Nanobody variants against a Prevotella DUF4174 domain-containing protein

Target sequence: MKYCKFVFITLMLFSFTTTITAKEDYKAAKVYMFGLSESFNDSTVNFTDIQAVDAFVENNHTHFLINRDEYSYQLRYYIESRQLNSNPTCIVIYAFTEKEAMKKYIKLQERYTKKAKQKYIVNAIPSSQFKFKTVLPDELRKELIQRQDETEEKVEKP

Starting nanobody (VHH): QVQLVESGGGLVQPGGSLRLSCAASGFTVSNYLVTWVRQAPGKGPEWIATISRSGPLMYADSTKGRFTISRDNAKNTLYLQMTSLKPEDTALYYCARVEYDIHDRGGSLYRGPGTQVTVSS

Predicted structure:
Amino acid sequence: MKYCKFVFITLMLFSFTTTITAKEDYKAAKVYMFGLSESFNDSTVNFTDIQAVDAFVENNHTHFLINRDEYSYQLRYYIESRQLNSNPTCIVIYAFTEKEAMKKYIKLQERYTKKAKQKYIVNAIPSSQFKFKTVLPDELRKELIQRQDETEEKVEKP
Amino acid sequence: QVQLVESGGGLVQPGGSLRLSCAASGFTVSNYLVTWVRQAPGKGPEWIATISRSGPLMYADSTKGRFTISRDNAKNTLYLQMTSLKPEDTALYYCARVEYDIHDRGGSLYRGPGTQVTVSS
Repeated sequence: MKYCKFVFITLMLFSFTTTITAKEDYKAAKVYMFGLSESFNDSTVNFTDIQAVDAFVENNHTHFLINRDEYSYQLRYYIESRQLNSNPTCIVIYAFTEKEAMKKYIKLQERYTKKAKQKYIVNAIPSSQFKFKTVLPDELRKELIQRQDETEEKVEKP
Repeated sequence: QVQLVESGGGLVQPGGSLRLSCAASGFTVSNYLVTWVRQAPGKGPEWIATISRSGPLMYADSTKGRFTISRDNAKNTLYLQMTSLKPEDTALYYCARVEYDIHDRGGSLYRGPGTQVTVSS
């Protein structure tokens, strides 16, 4: 009789914990992110500010930023639309703390100032002009696209 | 018309509790990704609790264990139950439907006007 009660309580606790904690292969995380734009044919290098971005990371031991290349695309879209570099190459750098992001930011800027063999024009893009938007995991992005298409179809059908 | 209206904010003592509501109209809230966001004076927005079709998805580390997002589909309403409130939770709280922007491939927010939460003695 005592053993049956023990087993029952243990199973209930395990079940409850599993239900609450994780149902998805991804989780939200705050990252501290900045971007860089450069072009082979241009001496101007454009840096964004460090921004706190609510993002999605892999729900595993690596916590890699999901769809990191889409953040680079956001910067590229901005740079091209404002013609700040021709044929830009854009990269995005992030950390899970502001201190670590600042270390990476300073180190990268030194490559274009103190440690550069040629003279670069380093331009700043303030967060008032460009902000990274959250990039969703692919499954949720596909779901949102489908629902927006359905909503736009209903509005356009008078 | 799509509309989100928050309510339930106010002045509360540290350690207290509040329940925020987000009434949605013009869309079925259970079919969308919806998030509670807060913005403190002089700070950027912070996503604090997100719910998808399948249920709660995410809580910010700063509020994890103290805040609970939930949904009442019959009322087309989201809730944020806040407990053990701290002065640093003082902010404008709003709910937002996440929308996809095909041009920059990011999620943008269609938000309500928000409800103020002030935690002070």

The site on this Prevotella protein combined a helical stretch from E139 to E150, the preceding loop with K133, T134 and L136, and another helix bearing E70, Y73 and Y77. Beside these lay a strand surface including Y26, A28, D54 and F56. In the starting binder, CDR1 lay mainly against the E139 to E150 stretch, CDR2 reached from there to the strands, and CDR3 spanned the loop and both helices. Numbering is sequential along each chain and follows no antibody scheme.

All structures were computed, and every effect reflects how a predicted interface was rated, with nothing measured. Each variant was made from the running best, initially the starting design, and compared with it.

1. The edits L57->I in CDR2 and Y100->F in CDR3 together gave a large predicted loss. Binder L57 had rested against target E24 and Y26, while Y100 had lain on target R141 and I145 and made a backbone hydrogen bond to Q148. The variant could not be placed reliably on the target. Both edits were conservative, one moving a branch point and the other removing a hydroxyl, and their effects could not be separated.

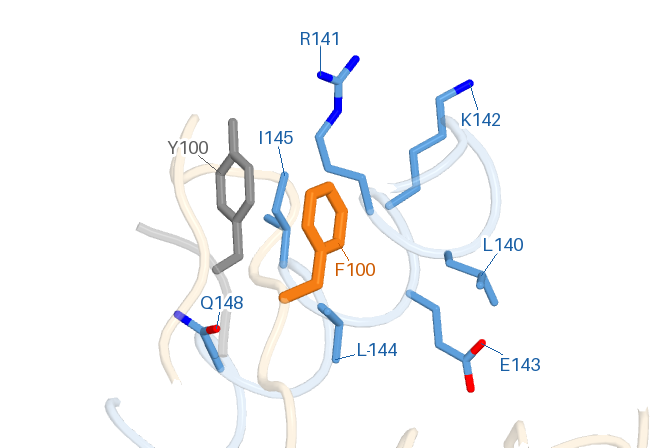
Binder Y100->F, overlaid on the earlier pose near target R141, I145 and Q148, with the old side chain gray, the new one orange and target residues blue. These views use one predicted model apiece and draw its polar contacts as dashes; some don't hold up in repeat predictions, and the text doesn't count them.

2. With S108->W in CDR3, the design ranked far worse. The serine had only grazed target K133, and the tryptophan variant had no dependable pose. A bulky indole may have been hard to accommodate at this edge of the interface, or may have changed the shape of CDR3.

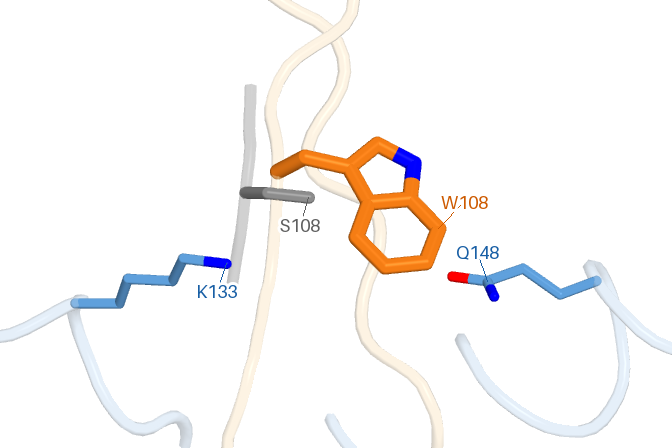
Binder S108->W, overlaid on the earlier pose near target K133 and Q148.

3. Combining R105->L with S108->W, both in CDR3, also produced a large predicted loss. Binder R105 had formed a salt bridge with target E70 and leaned on Y73. Leucine could not supply that charge, and no trustworthy complex emerged. Since S108->W had been very costly alone, this variant said little about position 105.

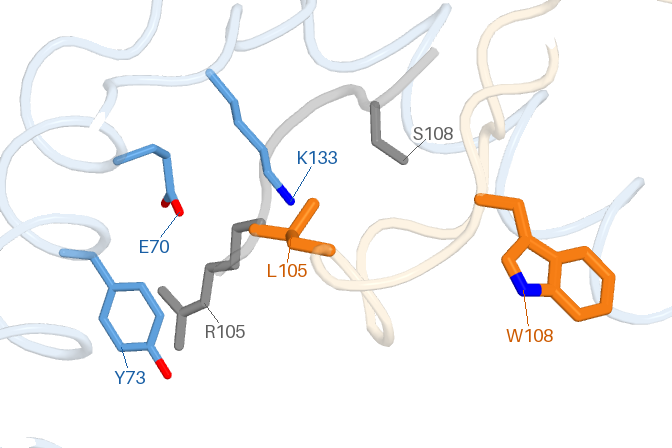
Binder R105->L and S108->W, overlaid on the earlier pose near target E70, Y73 and K133.

4. The variant carrying only Y100->S was predicted to bind far worse. Serine removed the ring that had covered target R141 and I145, and the binder's placement became uncertain. The likely cost was the loss of a broad surface suited to an isoleucine and the aliphatic stem of an arginine.

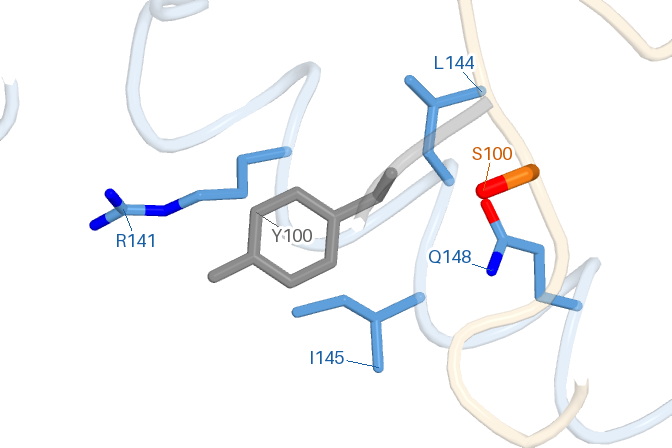
Binder Y100->S, overlaid on the earlier pose near target R141, L144, I145 and Q148.

5. The CDR1 edit N31->D brought a predicted gain, and this variant became the running best. Asparagine and aspartate both lay against target R147 and made a backbone hydrogen bond to it, so the contacts alone did not explain the difference. A plausible reason was electrostatic: aspartate kept nearly the same shape while placing a negative charge beside the arginine.

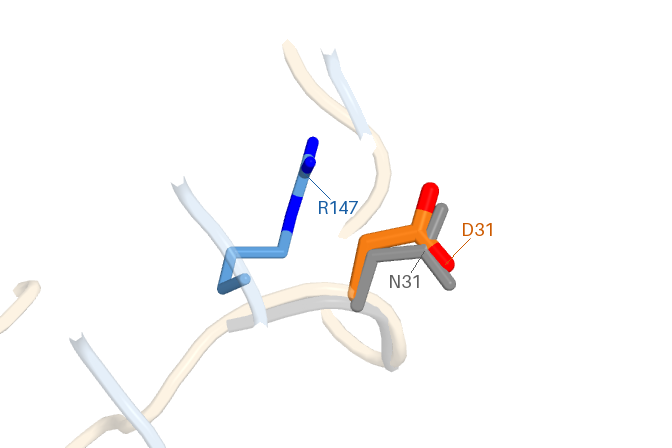
Binder N31->D beside target R147, with the old binder overlaid on the new pose.

6. The reversal D31->N, paired with V98->I in CDR3, ranked worse. Binder residue 31 kept its backbone hydrogen bond to target R147 but no longer packed against it, and residue 98 traded contact with target L144 for L136. Giving up the aspartate could have accounted for the loss, judging by the previous variant, so the effect of isoleucine remained open.

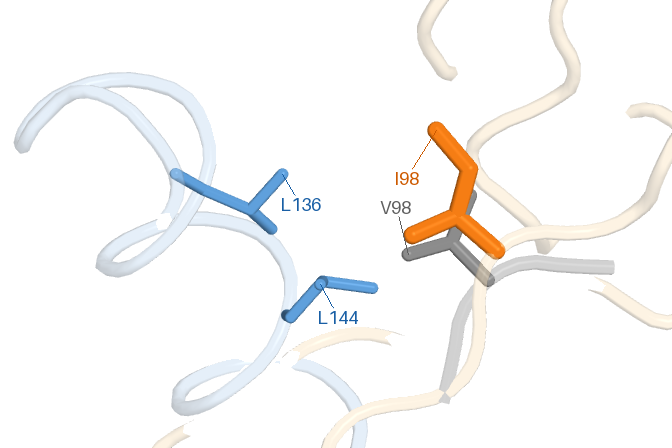
Binder V98->I with target L136 and L144.

7. Making Y59->V in CDR2 along with Y100->K led to a large predicted loss. Binder Y59 had had no consistent partner on the target, whereas Y100 had engaged R141, I145 and Q148. No reliable pose was available to inspect. Replacing the ring with a positive charge near target R141 was the more obvious suspect, although a structural role for binder Y59 could not be excluded.

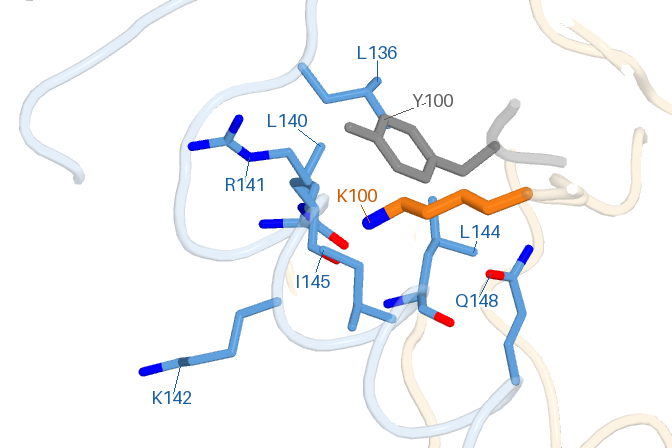
Binder Y100->K, overlaid on the earlier pose near target R141, L144, I145 and Q148.

8. A variant with S52->F in CDR2 and D101->S in CDR3 ranked far worse. Binder S52 had sat just within reach of target E143, and D101 had formed a salt bridge with target K133. The new arrangement was too uncertain to read. Crowding by the phenyl ring, loss of the charge pair, or both could have been responsible.

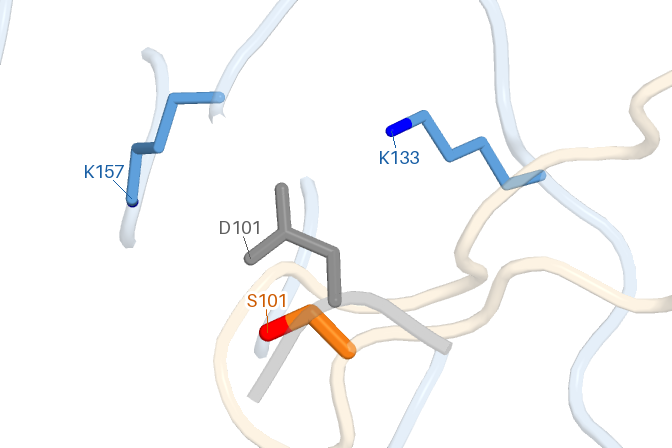
Binder D101->S, overlaid on the earlier pose near target K133 and K157.

9. The CDR2 edits R53->K and Y59->R left the ranking about the same and were not kept. Binder R53 had paired with target E150 while lying close to the like charge of R147; lysine made only glancing contact with E143 and E150. The new R59 brushed target I20 and E24, and binder L33 picked up contact with target E143. Losing an attraction and easing a repulsion may have roughly cancelled.

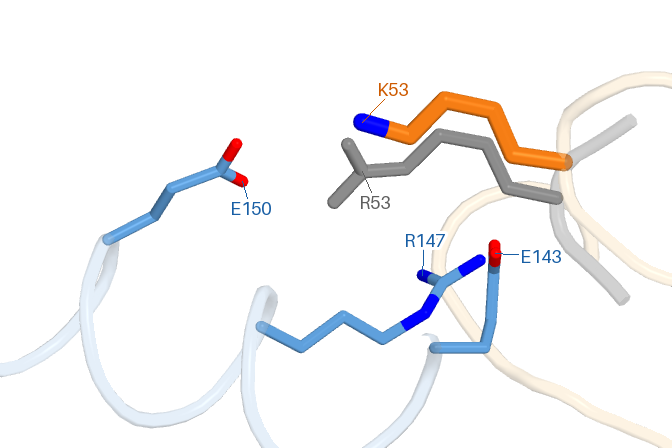
Binder R53->K with target E143, R147 and E150.

10. The single edit L33->F in CDR1 caused a large predicted loss. Leucine had nestled against target L140, and with phenylalanine the binder found no convincing position. Both side chains are hydrophobic, so the result suggested a limit on size or shape against this face of the helix.

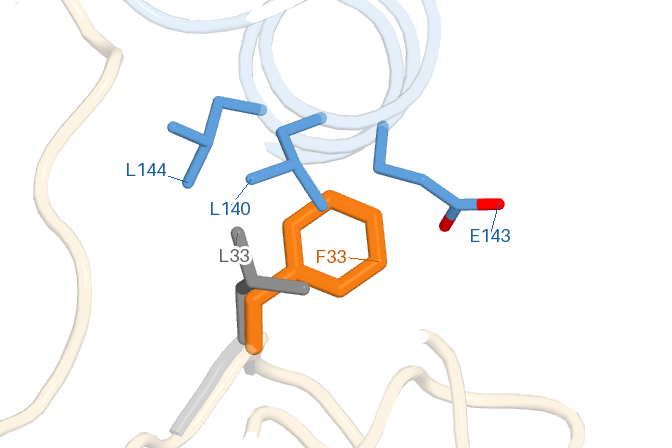
Binder L33->F, overlaid on the earlier pose near target L140, E143 and L144.

11. After G107->V in CDR3, the design was predicted to bind better and became the running best, now carrying D31 and V107. Glycine had made a backbone-to-backbone hydrogen bond with target T134. Valine preserved it and added side-chain packing against T134 and L136. It apparently filled available space over the target loop without disturbing the main-chain pairing.

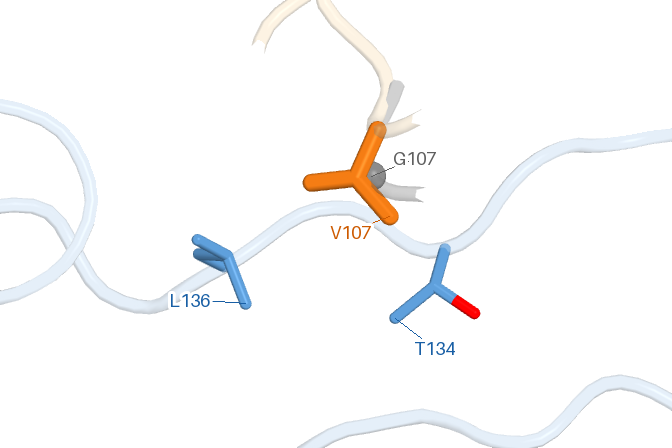
Binder G107->V with target T134 and L136.

12. On this new background, Y100->S ranked worse. Tyrosine had contacted target R141, L144 and I145 and made a backbone hydrogen bond to Q148, whereas serine retained only L144. Binder H103 also lost its backbone hydrogen bond to target Y73, suggesting that the effect spread along CDR3. The penalty was milder than in variant 4, perhaps because D31 and V107 helped hold the complex in place.

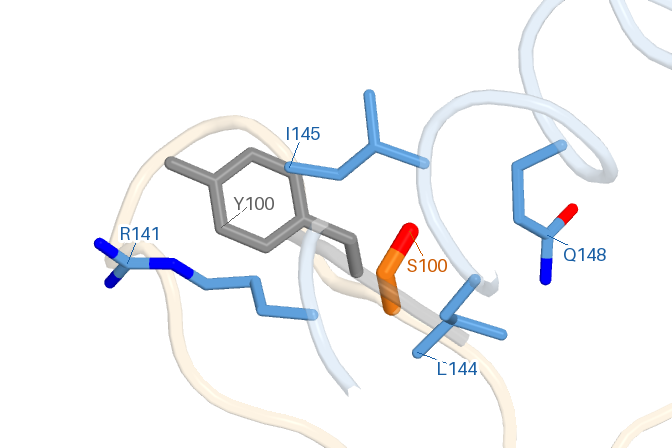
Binder Y100->S with target R141, L144, I145 and Q148.

13. The edit V107->T resulted in a large predicted loss. Valine had covered target T134 and L136 while pairing with the T134 backbone, but the threonine variant could not be positioned with confidence. Threonine has almost the same shape, with a hydroxyl in place of a methyl. Because even glycine had supported a pose here, lost packing seemed an incomplete explanation; burying a polar group near target L136 may have added a cost.

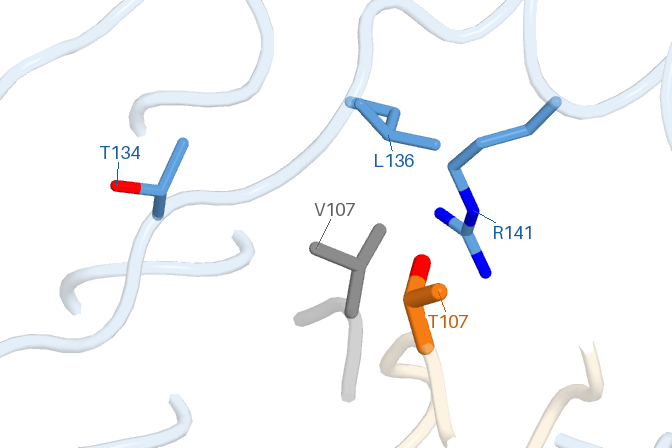
Binder V107->T, overlaid on the earlier pose near target T134, L136 and R141.

14. Together, H103->K and S108->D in CDR3 made no appreciable predicted difference, and neither was carried forward. Binder residue 103 exchanged a backbone hydrogen bond to target Y73 for packing against Y77. At binder position 108, aspartate turned a faint contact with target K133 into a salt bridge. The edits may have offset each other, or another acid may have added little where binder D101 and D104 were already nearby.

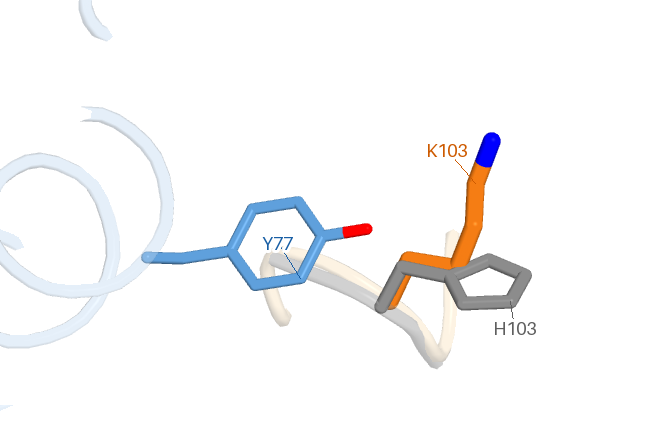
Binder H103->K with target Y77.

15. With R105->S alone, the nanobody was predicted to bind worse. The salt bridge to target E70 gave way to a hydrogen bond, and packing against Y73 disappeared, as did the backbone hydrogen bond from binder H103 to that tyrosine. Arginine probably suited this helix because it offered both a charge for the glutamate and a long side chain for the ring.

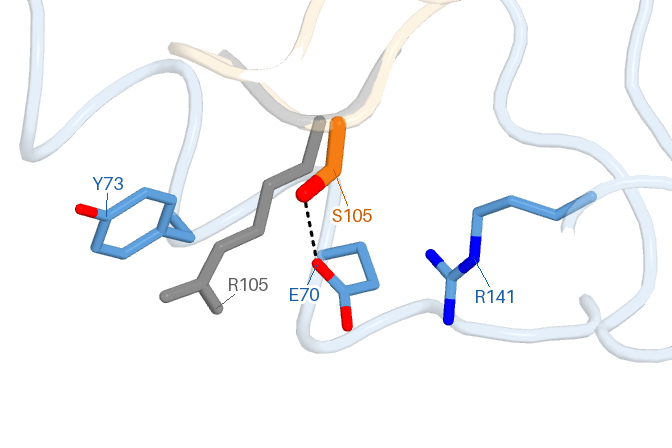
Binder R105->S with target E70, Y73 and R141.

16. The CDR2 edit L57->F ranked far worse. Leucine had touched both target Y26 on a strand and L140 on a helix, and no credible pose was obtained with phenylalanine. This junction may have required leucine's particular shape. The loss with isoleucine in variant 1 fitted that reading, although a second edit had clouded it.

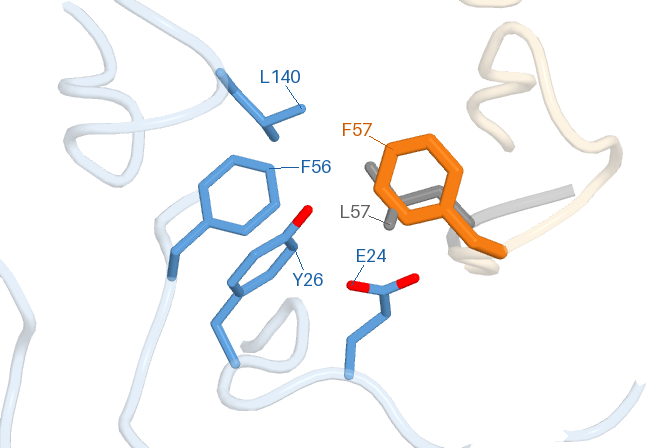
Binder L57->F, overlaid on the earlier pose near target E24, Y26, F56 and L140.

17. Pairing P56->K with M58->V in CDR2 yielded a predicted gain, and both edits entered the running best. Proline had made no lasting contact, whereas lysine lay along target Y26 and E139 and formed a salt bridge with the latter. Methionine had touched target A28, while valine met Y26, K27 and F56. Elsewhere, binder L33 gained packing against target L140, and binder R53 gained a backbone hydrogen bond to target E143 and packing against R147. The loop seemed to have settled more closely across strand and helix, but neither edit could be credited alone.

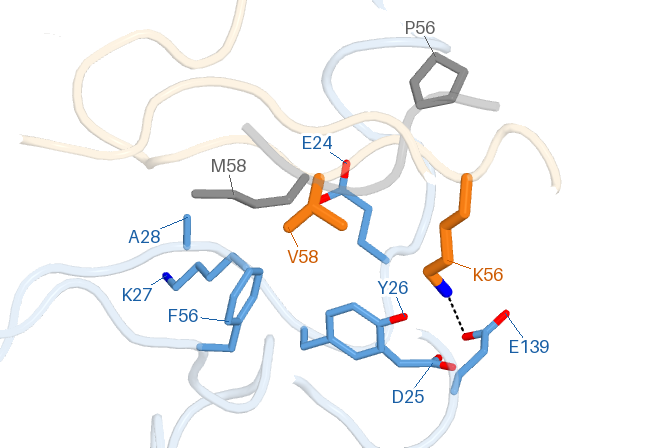
Binder P56->K and M58->V near target Y26, K27, A28, F56 and E139, with the old binder overlaid on the new pose.

Variant 17 was the best overall. It carried N31->D, P56->K, M58->V and G107->V, ranked far better than the start, and had a confidently predicted interface.

Final sequence: QVQLVESGGGLVQPGGSLRLSCAASGFTVSDYLVTWVRQAPGKGPEWIATISRSGKLVYADSTKGRFTISRDNAKNTLYLQMTSLKPEDTALYYCARVEYDIHDRGVSLYRGPGTQVTVSS

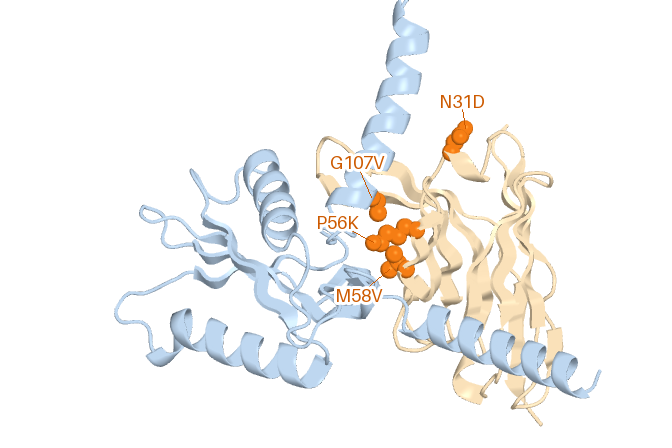
The whole final complex, with the target pale blue, the binder pale orange and the side chains that differ from the start shown as orange spheres.

Along the target's E139 to E150 helix, the predictions favored matched charges around a hydrophobic center. Binder D31 paired with target R147 in the final model, binder R53 with target E150, and binder K56 with target E139. Between them, leucine at binder position 33 covered target L136 and L140, and tyrosine at binder position 100 covered target R141, L144 and I145. Toward the strands, the favored CDR2 kept L57 and combined K56 with V58, while framework W47 rested on target D54, F56 and T134.

In the rest of CDR3, the predictions favored a small nonpolar side chain, valine, at 107 over target T134 and L136, and arginine at 105 against target E70 and Y73. Binder D101 and D104 paired with target K133, though neither was tested alone. The edits to avoid, by these predictions, were bulky aromatics at binder positions 33, 57 and 108, a polar threonine at 107, and trimming Y100 or R105 to serine.